User: The target is a tail assembly chaperone: MGAAEFKLTAPIKRGEDTIEVLELREPTAKDIKVLGFPITGEKRVDAAVVYDYIERLAAIPPSTVDQISASDFIGLMALVLGFFGGAPE

The starting nanobody, numbered sequentially along its chain, is: QVQLQESGGGLVQAGGSLRLSCAASGSIEDIILLGWYRQAPGKQRELVAVIFGGNLLYADSVKGRFTISRDNAKNTVYLQMDSLRPEDTAVYYCNAITADGYAWAYWGQGTQVTVSS

Structure prediction before any mutation:
Amino acid sequence: MGAAEFKLTAPIKRGEDTIEVLELREPTAKDIKVLGFPITGEKRVDAAVVYDYIERLAAIPPSTVDQISASDFIGLMALVLGFFGGAPE
Amino acid sequence: QVQLQESGGGLVQAGGSLRLSCAASGSIEDIILLGWYRQAPGKQRELVAVIFGGNLLYADSVKGRFTISRDNAKNTVYLQMDSLRPEDTAVYYCNAITADGYAWAYWGQGTQVTVSS
């Protein structure tokens, strides 16, 4: 799966710019080394790790990530989980 | 805890259609996202389509051909797959994310979709 786009239902701001679409690049081995995996052994989704992936893959600062609505964050969580495929264990 | 039961997979010729169903049971009040992922042989699992709140998200590769819908009365999510291509061949997994103290991902057992040329 390559890069992915996510249209925000609630636009956010980075400085003077309004962001309506986030573009997330595909993660690399370096990203995994730095951040780890967003799902741990008992199927728990680590929202903090998902947050960190959004920051890193969309190349936006934490002050911008903080503005993402809870609803949009749920959709982004699903998108991030898609990068870490494999049959459920 | 959420249990997911998939159905509707099978073999179909290219250009054909299939409709997948996934019935959710258990702590369904906690579900915040419901949808479908797929995994082709030798590839990573990828998002196909999800519903979260009043919003939909589709993978670019399926936009315009696949439609996700939900029947709240039956706690069932559907994936209508039209204009199927051999590249759509995969095991399709139903997915739910719940919020109950933490976020939890639940997966069905998968249903095989095979699209022949």
């Amino acid at each position: 799966m390559g890069a992915a786009e996510f249209k925000l239902t609630a636009p956010i701001k980075r400085g003077e710019d309004t962001i309506e679409v986030l573009e997330l690049r595909e993660p690399t081995a370096k990203d995994i080394k730095v951040l780890g995996f967003p799902i741990t052994g008992e199927k728990r989704v680590d929202a903090a790790v998902v947050y960190d992936y959004i920051e890193r893959l969309a190349a936006i600062p934490p002050s911008t990530v903080d503005q993402i609505s809870a609803s949009d964050f749920i959709g982004l969580m699903a998108l991030v989980l898609g990068f870490f495929g494999g049959a459920p264990e | 805890q959420v249990q997911l039961q998939e159905s509707g997979g099978g073999l179909v010729q290219a250009g054909g259609s299939l409709r997948l169903s996934c019935a959710a049971s258990g702590s369904i009040e906690d579900i915040i996202l419901l949808g479908w992922y797929r995994q082709a042989p030798g590839k990573q699992r990828e998002l196909v389509a999800v519903i979260f709140g009043g919003n939909l998200l589709y993978a670019d590769s399926v936009k315009g051909r696949f439609t996700i819908s939900r029947d709240n009365a039956k706690n069932t999510v559907y994936l209508q797959m039209d204009s199927l291509r051999p590249e759509d061949t995969a095991v399709y997994y139903c997915n739910a994310i719940t919020a109950d103290g933490y976020a939890w991902a639940y997966w069905g057992q998968g249903t095989q979709v095979t699209v022949s040329s």

Model: All structures and binding effects here are computed rather than measured, and may be mistaken.

User: Is binding gained or reduced with L33F/I97V/A103V?

Model: Reduced, by prediction. Originally, L33 in CDR1 rests on the target's helical I74 and A78, while I97 and A103 in CDR3 meet target M77, and A103 hydrogen-bonds backbone to backbone with target V45. The variant has no reliable pose, so contacts cannot explain the loss. The starting design remains the running best.

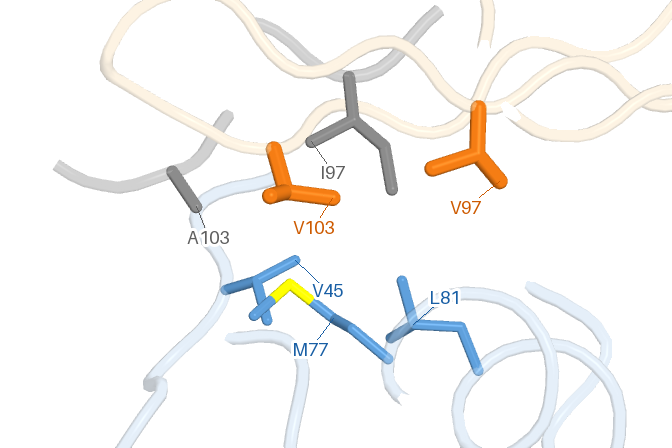
A103V and I97V near target V45, M77 and L81, with old side chains gray, new ones orange and target residues blue. The close-ups each come from a single predicted structure, whose polar contacts are dashed; only those that persist from model to model count as bonds in the text.

User: Is F52Y/I97L harmful or helpful?

Model: Helpful, the predictions suggest, and both swaps carry forward. In CDR2, F52 touches target F6, S71 and G75, whereas Y52 lies against I74 and G75. Binder L97 keeps the contact with target M77. Either side chain may fit the helical surface better, but their effects aren't separated.

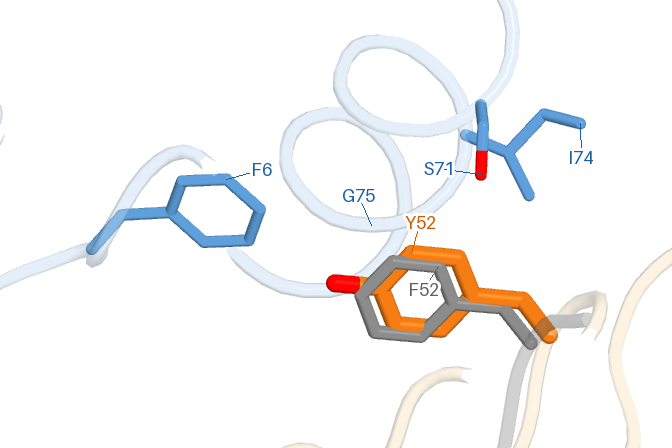
F52Y beside target F6, S71, I74 and G75.

User: Explain what W104L/A105L does to binding.

Model: It leaves predicted binding about unchanged, so the running best stays. In CDR3, L104 covers the target's loop residues K43 and R44, as tryptophan does. L105 keeps the backbone hydrogen bond to target K43 and adds packing against I39, K43 and L81. Binder A103 loses target M77, perhaps offsetting that gain.

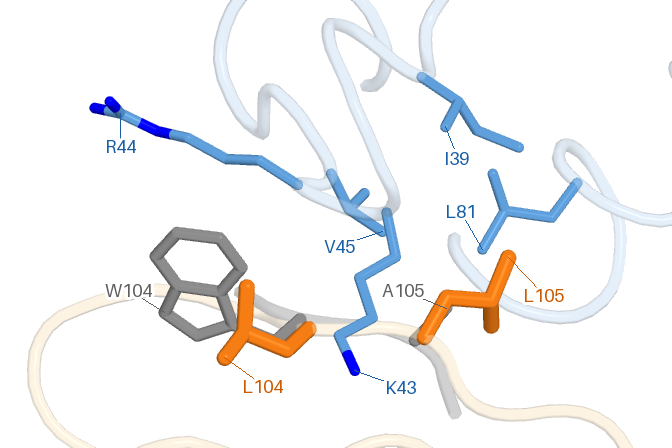
W104L and A105L with target I39, K43, R44, V45 and L81.

User: Is the I32V/Y52L/W104V variant a stronger binder?

Model: No, it's predicted to be far weaker, and is dropped. In the running best, I32 in CDR1 touches target I74, Y52 covers target I74 and G75, and W104 lies along target K43 and R44. All three side chains shrink, which may strip away packing, though no dependable pose confirms this.

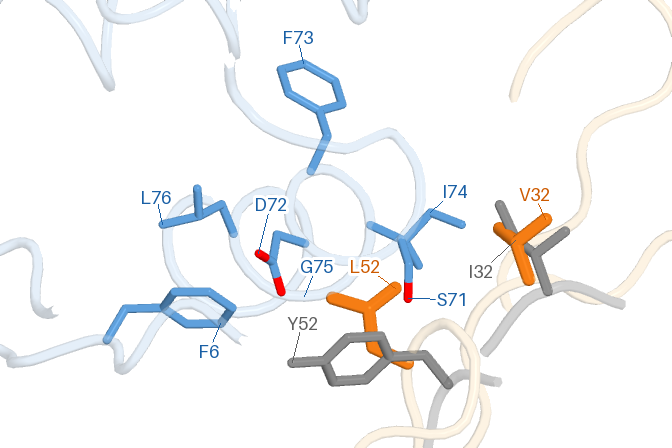
I32V and Y52L laid onto the earlier design's pose, near target F6, S71, I74 and G75.

User: Does Y102W/A105E gain or lose binding?

Model: It loses predicted binding, so neither swap stays. In CDR3, W102 still meets target R44, and E105 keeps the backbone bond to target K43. Binder Y93 gains target P88, while A103 loses target M77. Glutamate may be poorly suited beside the target's hydrophobic I39 and L81, where a charge could have to shed water.

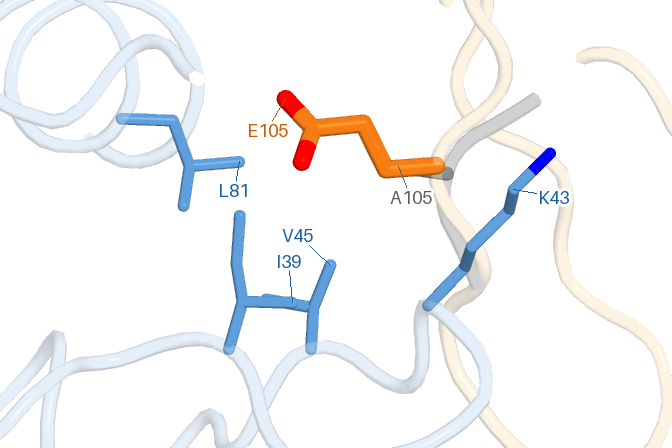
A105E among target I39, K43, V45 and L81.

User: Does Y52L/Y102H help or harm?

Model: It harms predicted binding greatly and is set aside. The tyrosines it replaces contact target I74 and G75 from position 52, and target R44 from 102. The variant cannot be placed reliably. Y52L also appears in round four, hinting that a flat ring suits the surface over G75 better than a branched chain, though neither round isolates it.

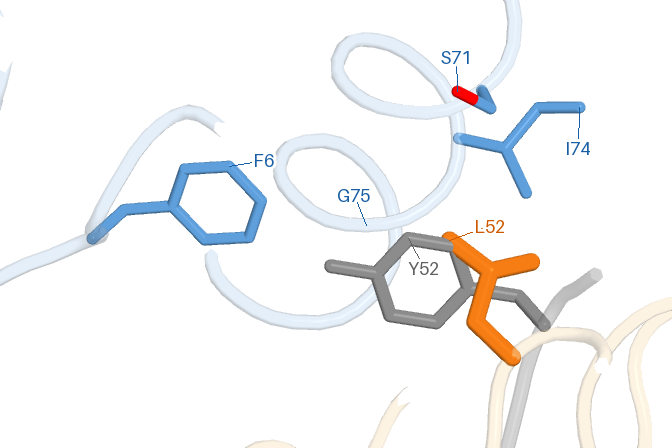
Y52L near target F6, S71, I74 and G75.

User: What does Y52F/Y102E/W104L do to binding?

Model: Computed binding stays about level, and the running best is kept. F52 retains target I74 and G75 and adds F6 and S71. E102 adds a salt bridge to its packing against target R44, and L104 still covers target K43 and R44. In this combination, neither the hydroxyl at 52 nor the large ring at 104 seems essential.

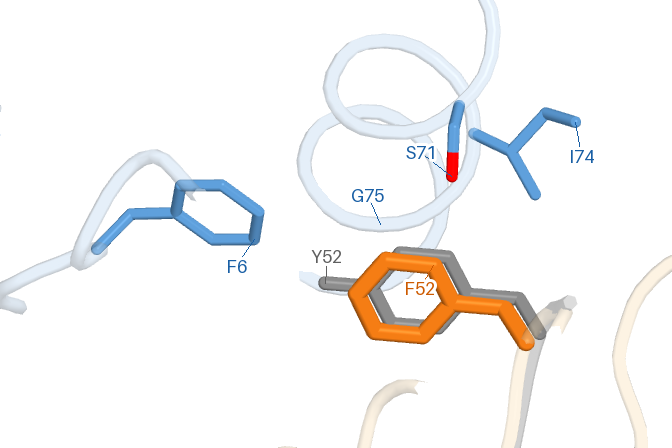
Y52F with target F6, S71, I74 and G75.

User: Does the Y102E/A103I variant bind more strongly?

Model: Yes, it's predicted to, and it becomes the running best. I103 keeps alanine's backbone bond to target V45 and its packing against V45 and M77, plausibly filling that hydrophobic patch more fully. E102 only grazes target R44, where tyrosine makes firmer contact, and binder Y106 loses target K43. That points toward isoleucine, but the swaps aren't tested separately.

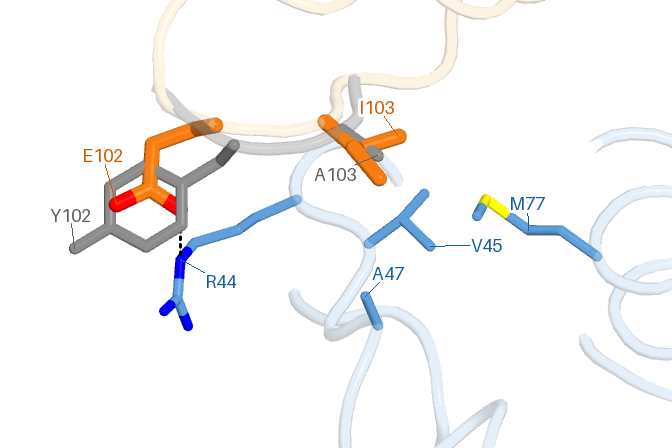
Y102E and A103I beside target R44, V45, A47 and M77.

User: Is binding gained or reduced with I32L/I103L?

Model: Reduced, as modelled, so both isoleucines stay. L32 still touches target I74. L103 keeps its contacts with target V45 and M77, including the backbone bond, and even reaches A47. The contacts don't explain the decline, though isoleucine's branching near the backbone may fit one of these sites better.

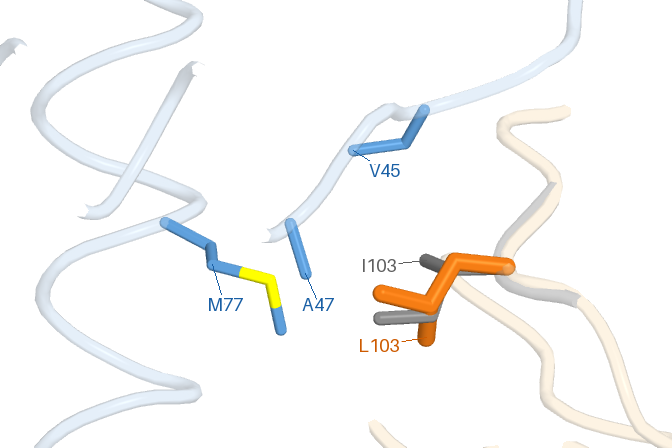
I103L with target V45, A47 and M77.

User: Is L97M/I103T harmful or helpful?

Model: Harmful, going by the prediction, and it isn't kept. L97 sits against target M77 and L81 in the running best, while M97 trades L81 for A78. T103 preserves the contacts with target V45 and M77 but brings a hydroxyl to nonpolar neighbors. That polarity or methionine's flexibility could be the cost.

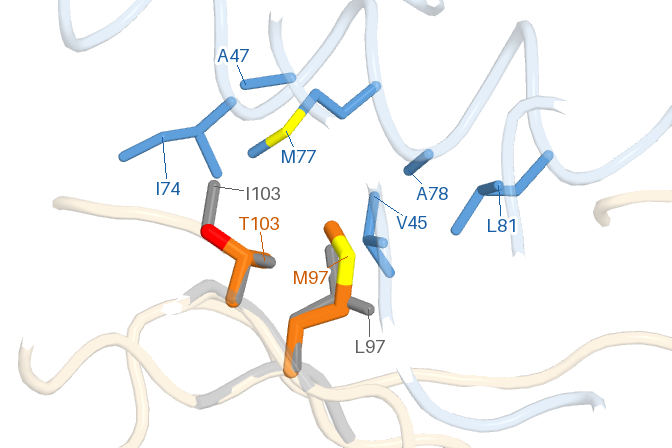
L97M and I103T near target V45, M77, A78 and L81.

User: Explain how Y52F/G54R/N55G affects binding.

Model: It impairs predicted binding, leaving the running best in place. Within CDR2, F52 exchanges target I74 for F6, and G55 gives up asparagine's hydrogen bond to target S71. Position 54 has no lasting target contact as glycine or arginine. Elsewhere, binder Y93 picks up target P88. No single swap can be blamed from these changes.

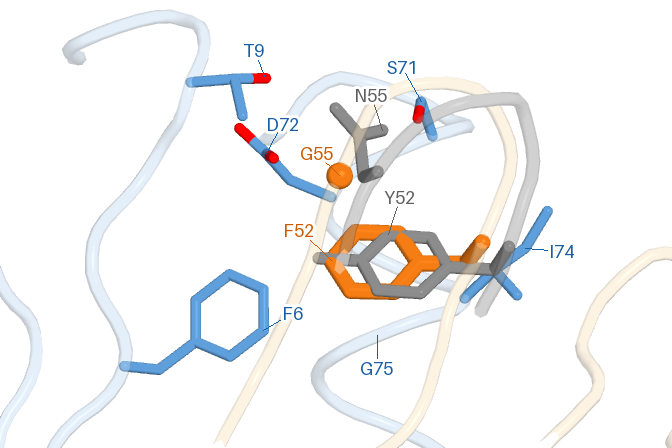
Y52F and N55G near target F6, S71, I74 and G75.

User: Is the L97T/A105G variant a stronger binder?

Model: No, it's expected to be weaker, and is discarded. Where L97 leans on target M77 and L81, the shorter, polar T97 just brushes M77. G105 keeps the backbone bond to target K43, while binder V50 loses target A78. Thinner hydrophobic packing is a likely cause, and glycine may also loosen CDR3.

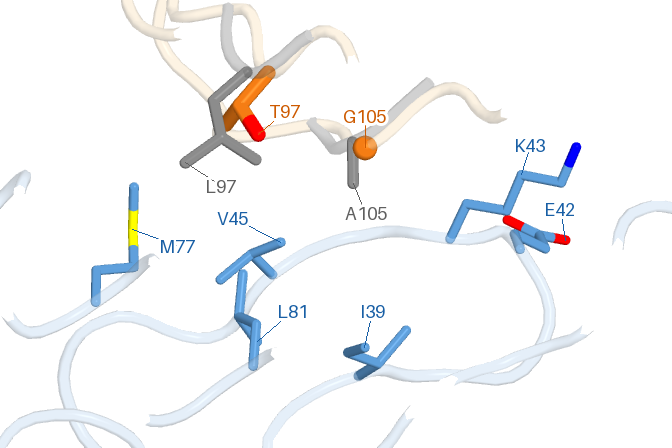
L97T and A105G with target I39, K43, V45, M77 and L81.

User: Does binding rise or fall with Y52M/L97M/W104Y?

Model: It falls sharply in the prediction, so the running best holds. Y52 spans target S71, I74 and G75, but M52 keeps only G75, and binder N55 loses its bond to S71. M97 adds target A78, Y104 retains target K43 and R44, and binder Y106 regains K43. The lost contacts cluster in CDR2, again suggesting that the ring at 52 matters.

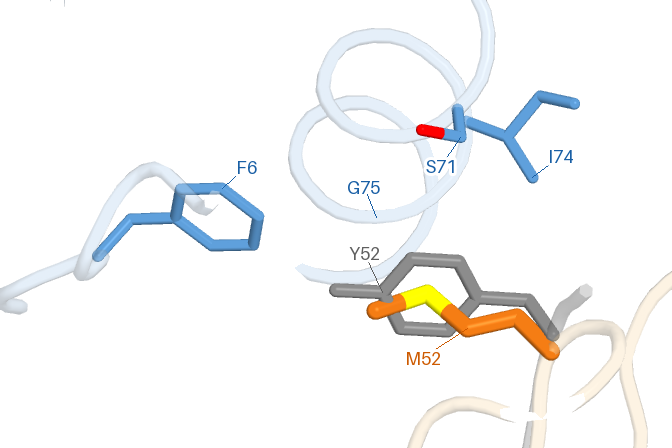
Y52M beside target F6, S71, I74 and G75.

User: Is L57E/A105P helpful or harmful?

Model: Very harmful, by prediction, and both swaps are dropped. No trustworthy pose emerges, so the reasons are inferred. L57 in CDR2 normally meets F6 on a target strand, an unpromising partner for glutamate. A105 bonds through its backbone to target K43, and proline, which restricts the backbone and lacks an amide hydrogen, could disrupt that pairing.

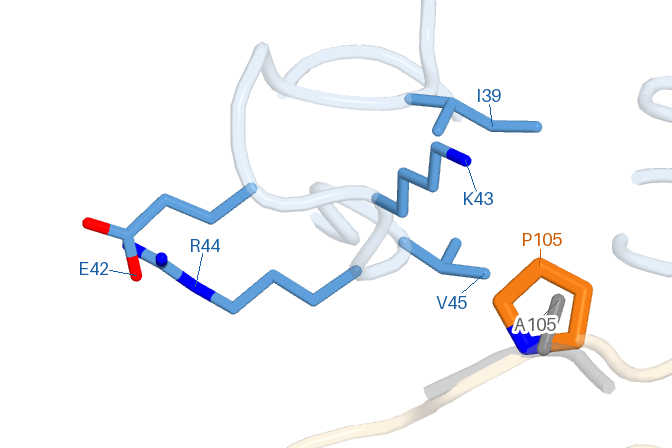
A105P near target I39, E42, K43, R44 and V45.

User: Explain what I32V/N55P does to binding.

Model: It weakens modelled binding and isn't carried forward. V32 still reaches target I74. P55 touches target T9 instead of bonding to S71, although the backbone of binder G54 now bonds to that serine. Proline may strain CDR2, or the smaller valine may cover I74 less well.

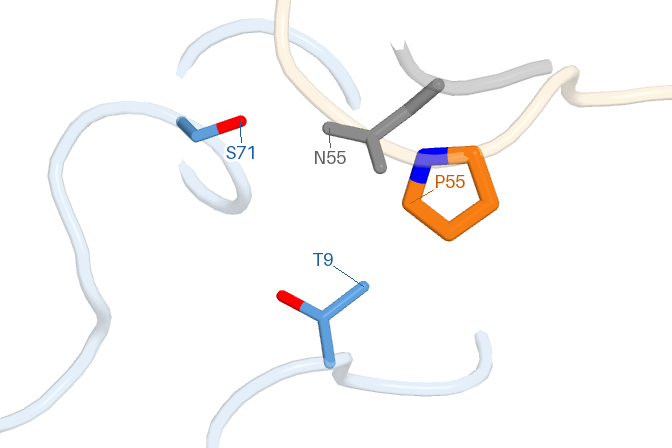
N55P with target T9 and S71.

User: Does L57F/E102R make a stronger binder?

Model: No, it's predicted to bind about as well, in a different pose, and the running best stays. F57 keeps target F6 and adds D72, I74 and G75. Position 102 goes from skimming target R44 to skimming F84, G85 and G86. Repulsion between the arginines might contribute to the move, and the broader contact at 57 brings no net gain.

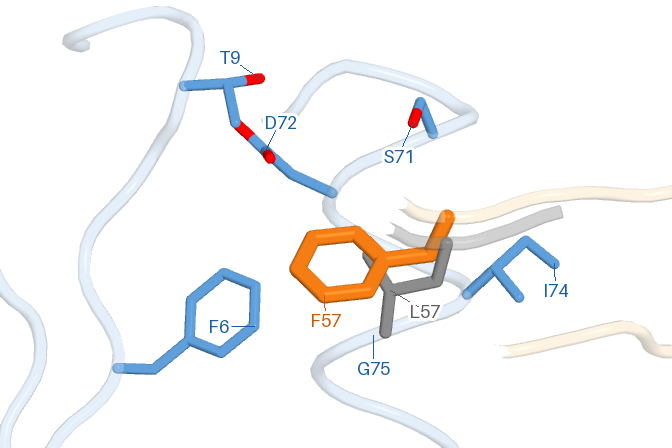
L57F near target F6, D72, I74 and G75, with the old binder laid onto the new pose.

User: Is binding gained or reduced with L33Y/L57A?

Model: Greatly reduced, as computed, so both leucines remain. In the running best, L33 touches target I74 and L57 touches target F6, while the variant has no credible pose. Tyrosine may crowd the helix, as phenylalanine might in round one, and alanine may be too short to reach F6.

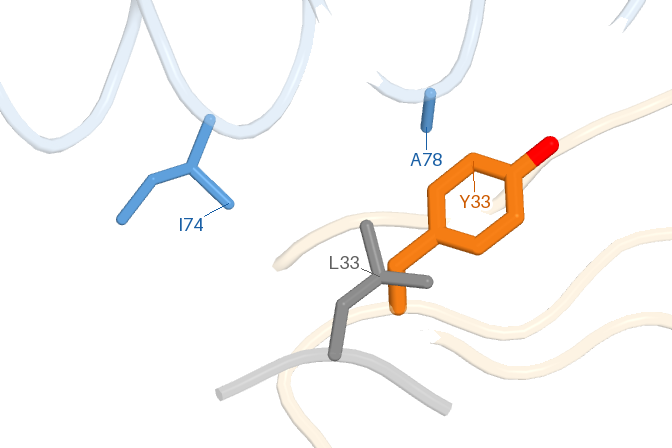
L33Y beside target I74 and A78.

User: Is N55G/W104L/A105M harmful or helpful?

Model: Helpful, the predictions indicate, and it becomes the running best. M105 keeps the backbone bond to target K43 and extends to I39, V45, L81 and G86. L104 retains target K43 and R44, while G55 loses the bond to target S71.

The pose also shifts. Binder Y37 gains target G85, L47 gains target G82 and L57 gains target L79. In exchange, Y37 loses its hydrogen bond to the backbone of target A78, L47 leaves A78, and binder R45 stops packing against G85. Flexible methionine plausibly settles into a hydrophobic pocket that alanine cannot fill, but the three swaps share the credit.

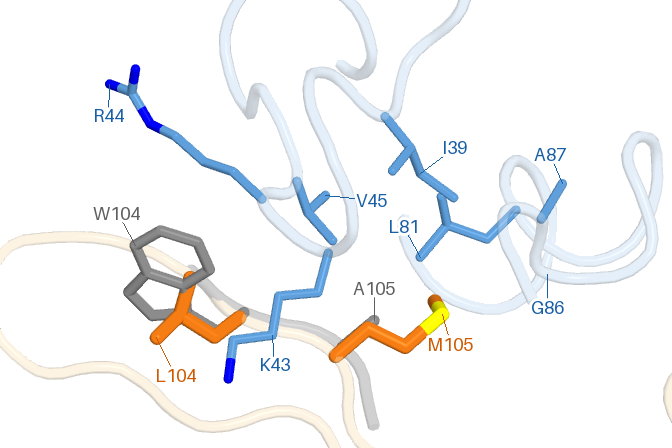
W104L and A105M among target I39, K43, R44, V45, L81 and G86.

User: Which design is best overall?

Model: The one carrying F52Y/N55G/I97L/Y102E/A103I/W104L/A105M. It is predicted to bind far better than the start, with a confidently modelled interface.

Its sequence is: QVQLQESGGGLVQAGGSLRLSCAASGSIEDIILLGWYRQAPGKQRELVAVIYGGGLLYADSVKGRFTISRDNAKNTVYLQMDSLRPEDTAVYYCNALTADGEILMYWGQGTQVTVSS

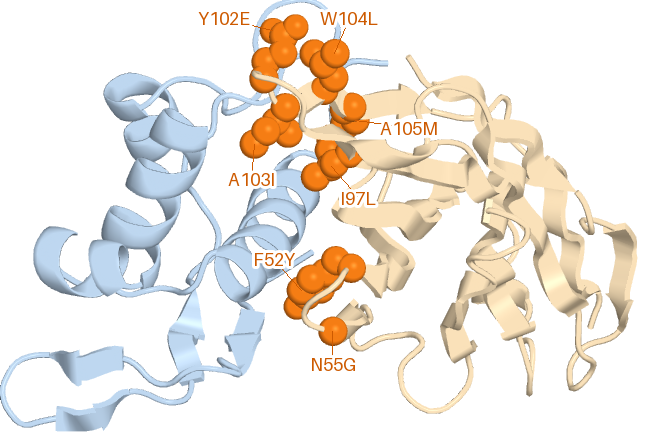
The final complex, with the target pale blue, the binder pale orange and side chains that differ from the start as orange spheres.

User: What does this target want from a binder?

Model: The predictions favor a CDR3 that pairs its backbone with target K43 and V45 and packs hydrophobic side chains alongside. That means leucine at 97 against target M77 and L81, isoleucine at 103 against V45 and M77, and methionine at 105 reaching I39, V45 and L81. Leucine suffices at 104, and glutamate at 102 can form a salt bridge with target R44.

Along the target's helical face, they favor binder I32 and L33 against I74, an aromatic ring at 52 over I74 and G75, and a hydrophobic residue at 57. Framework Y37, R45, L47 and W107 engage the target's glycine-rich stretch from G82 to G86.

They disfavor variants with aromatics at 33, leucine or methionine at 52, threonine at 97 or 103, proline at 55, alanine or glutamate at 57, and glycine, proline or glutamate at 105. Because every round combines swaps, each of these preferences remains an inference.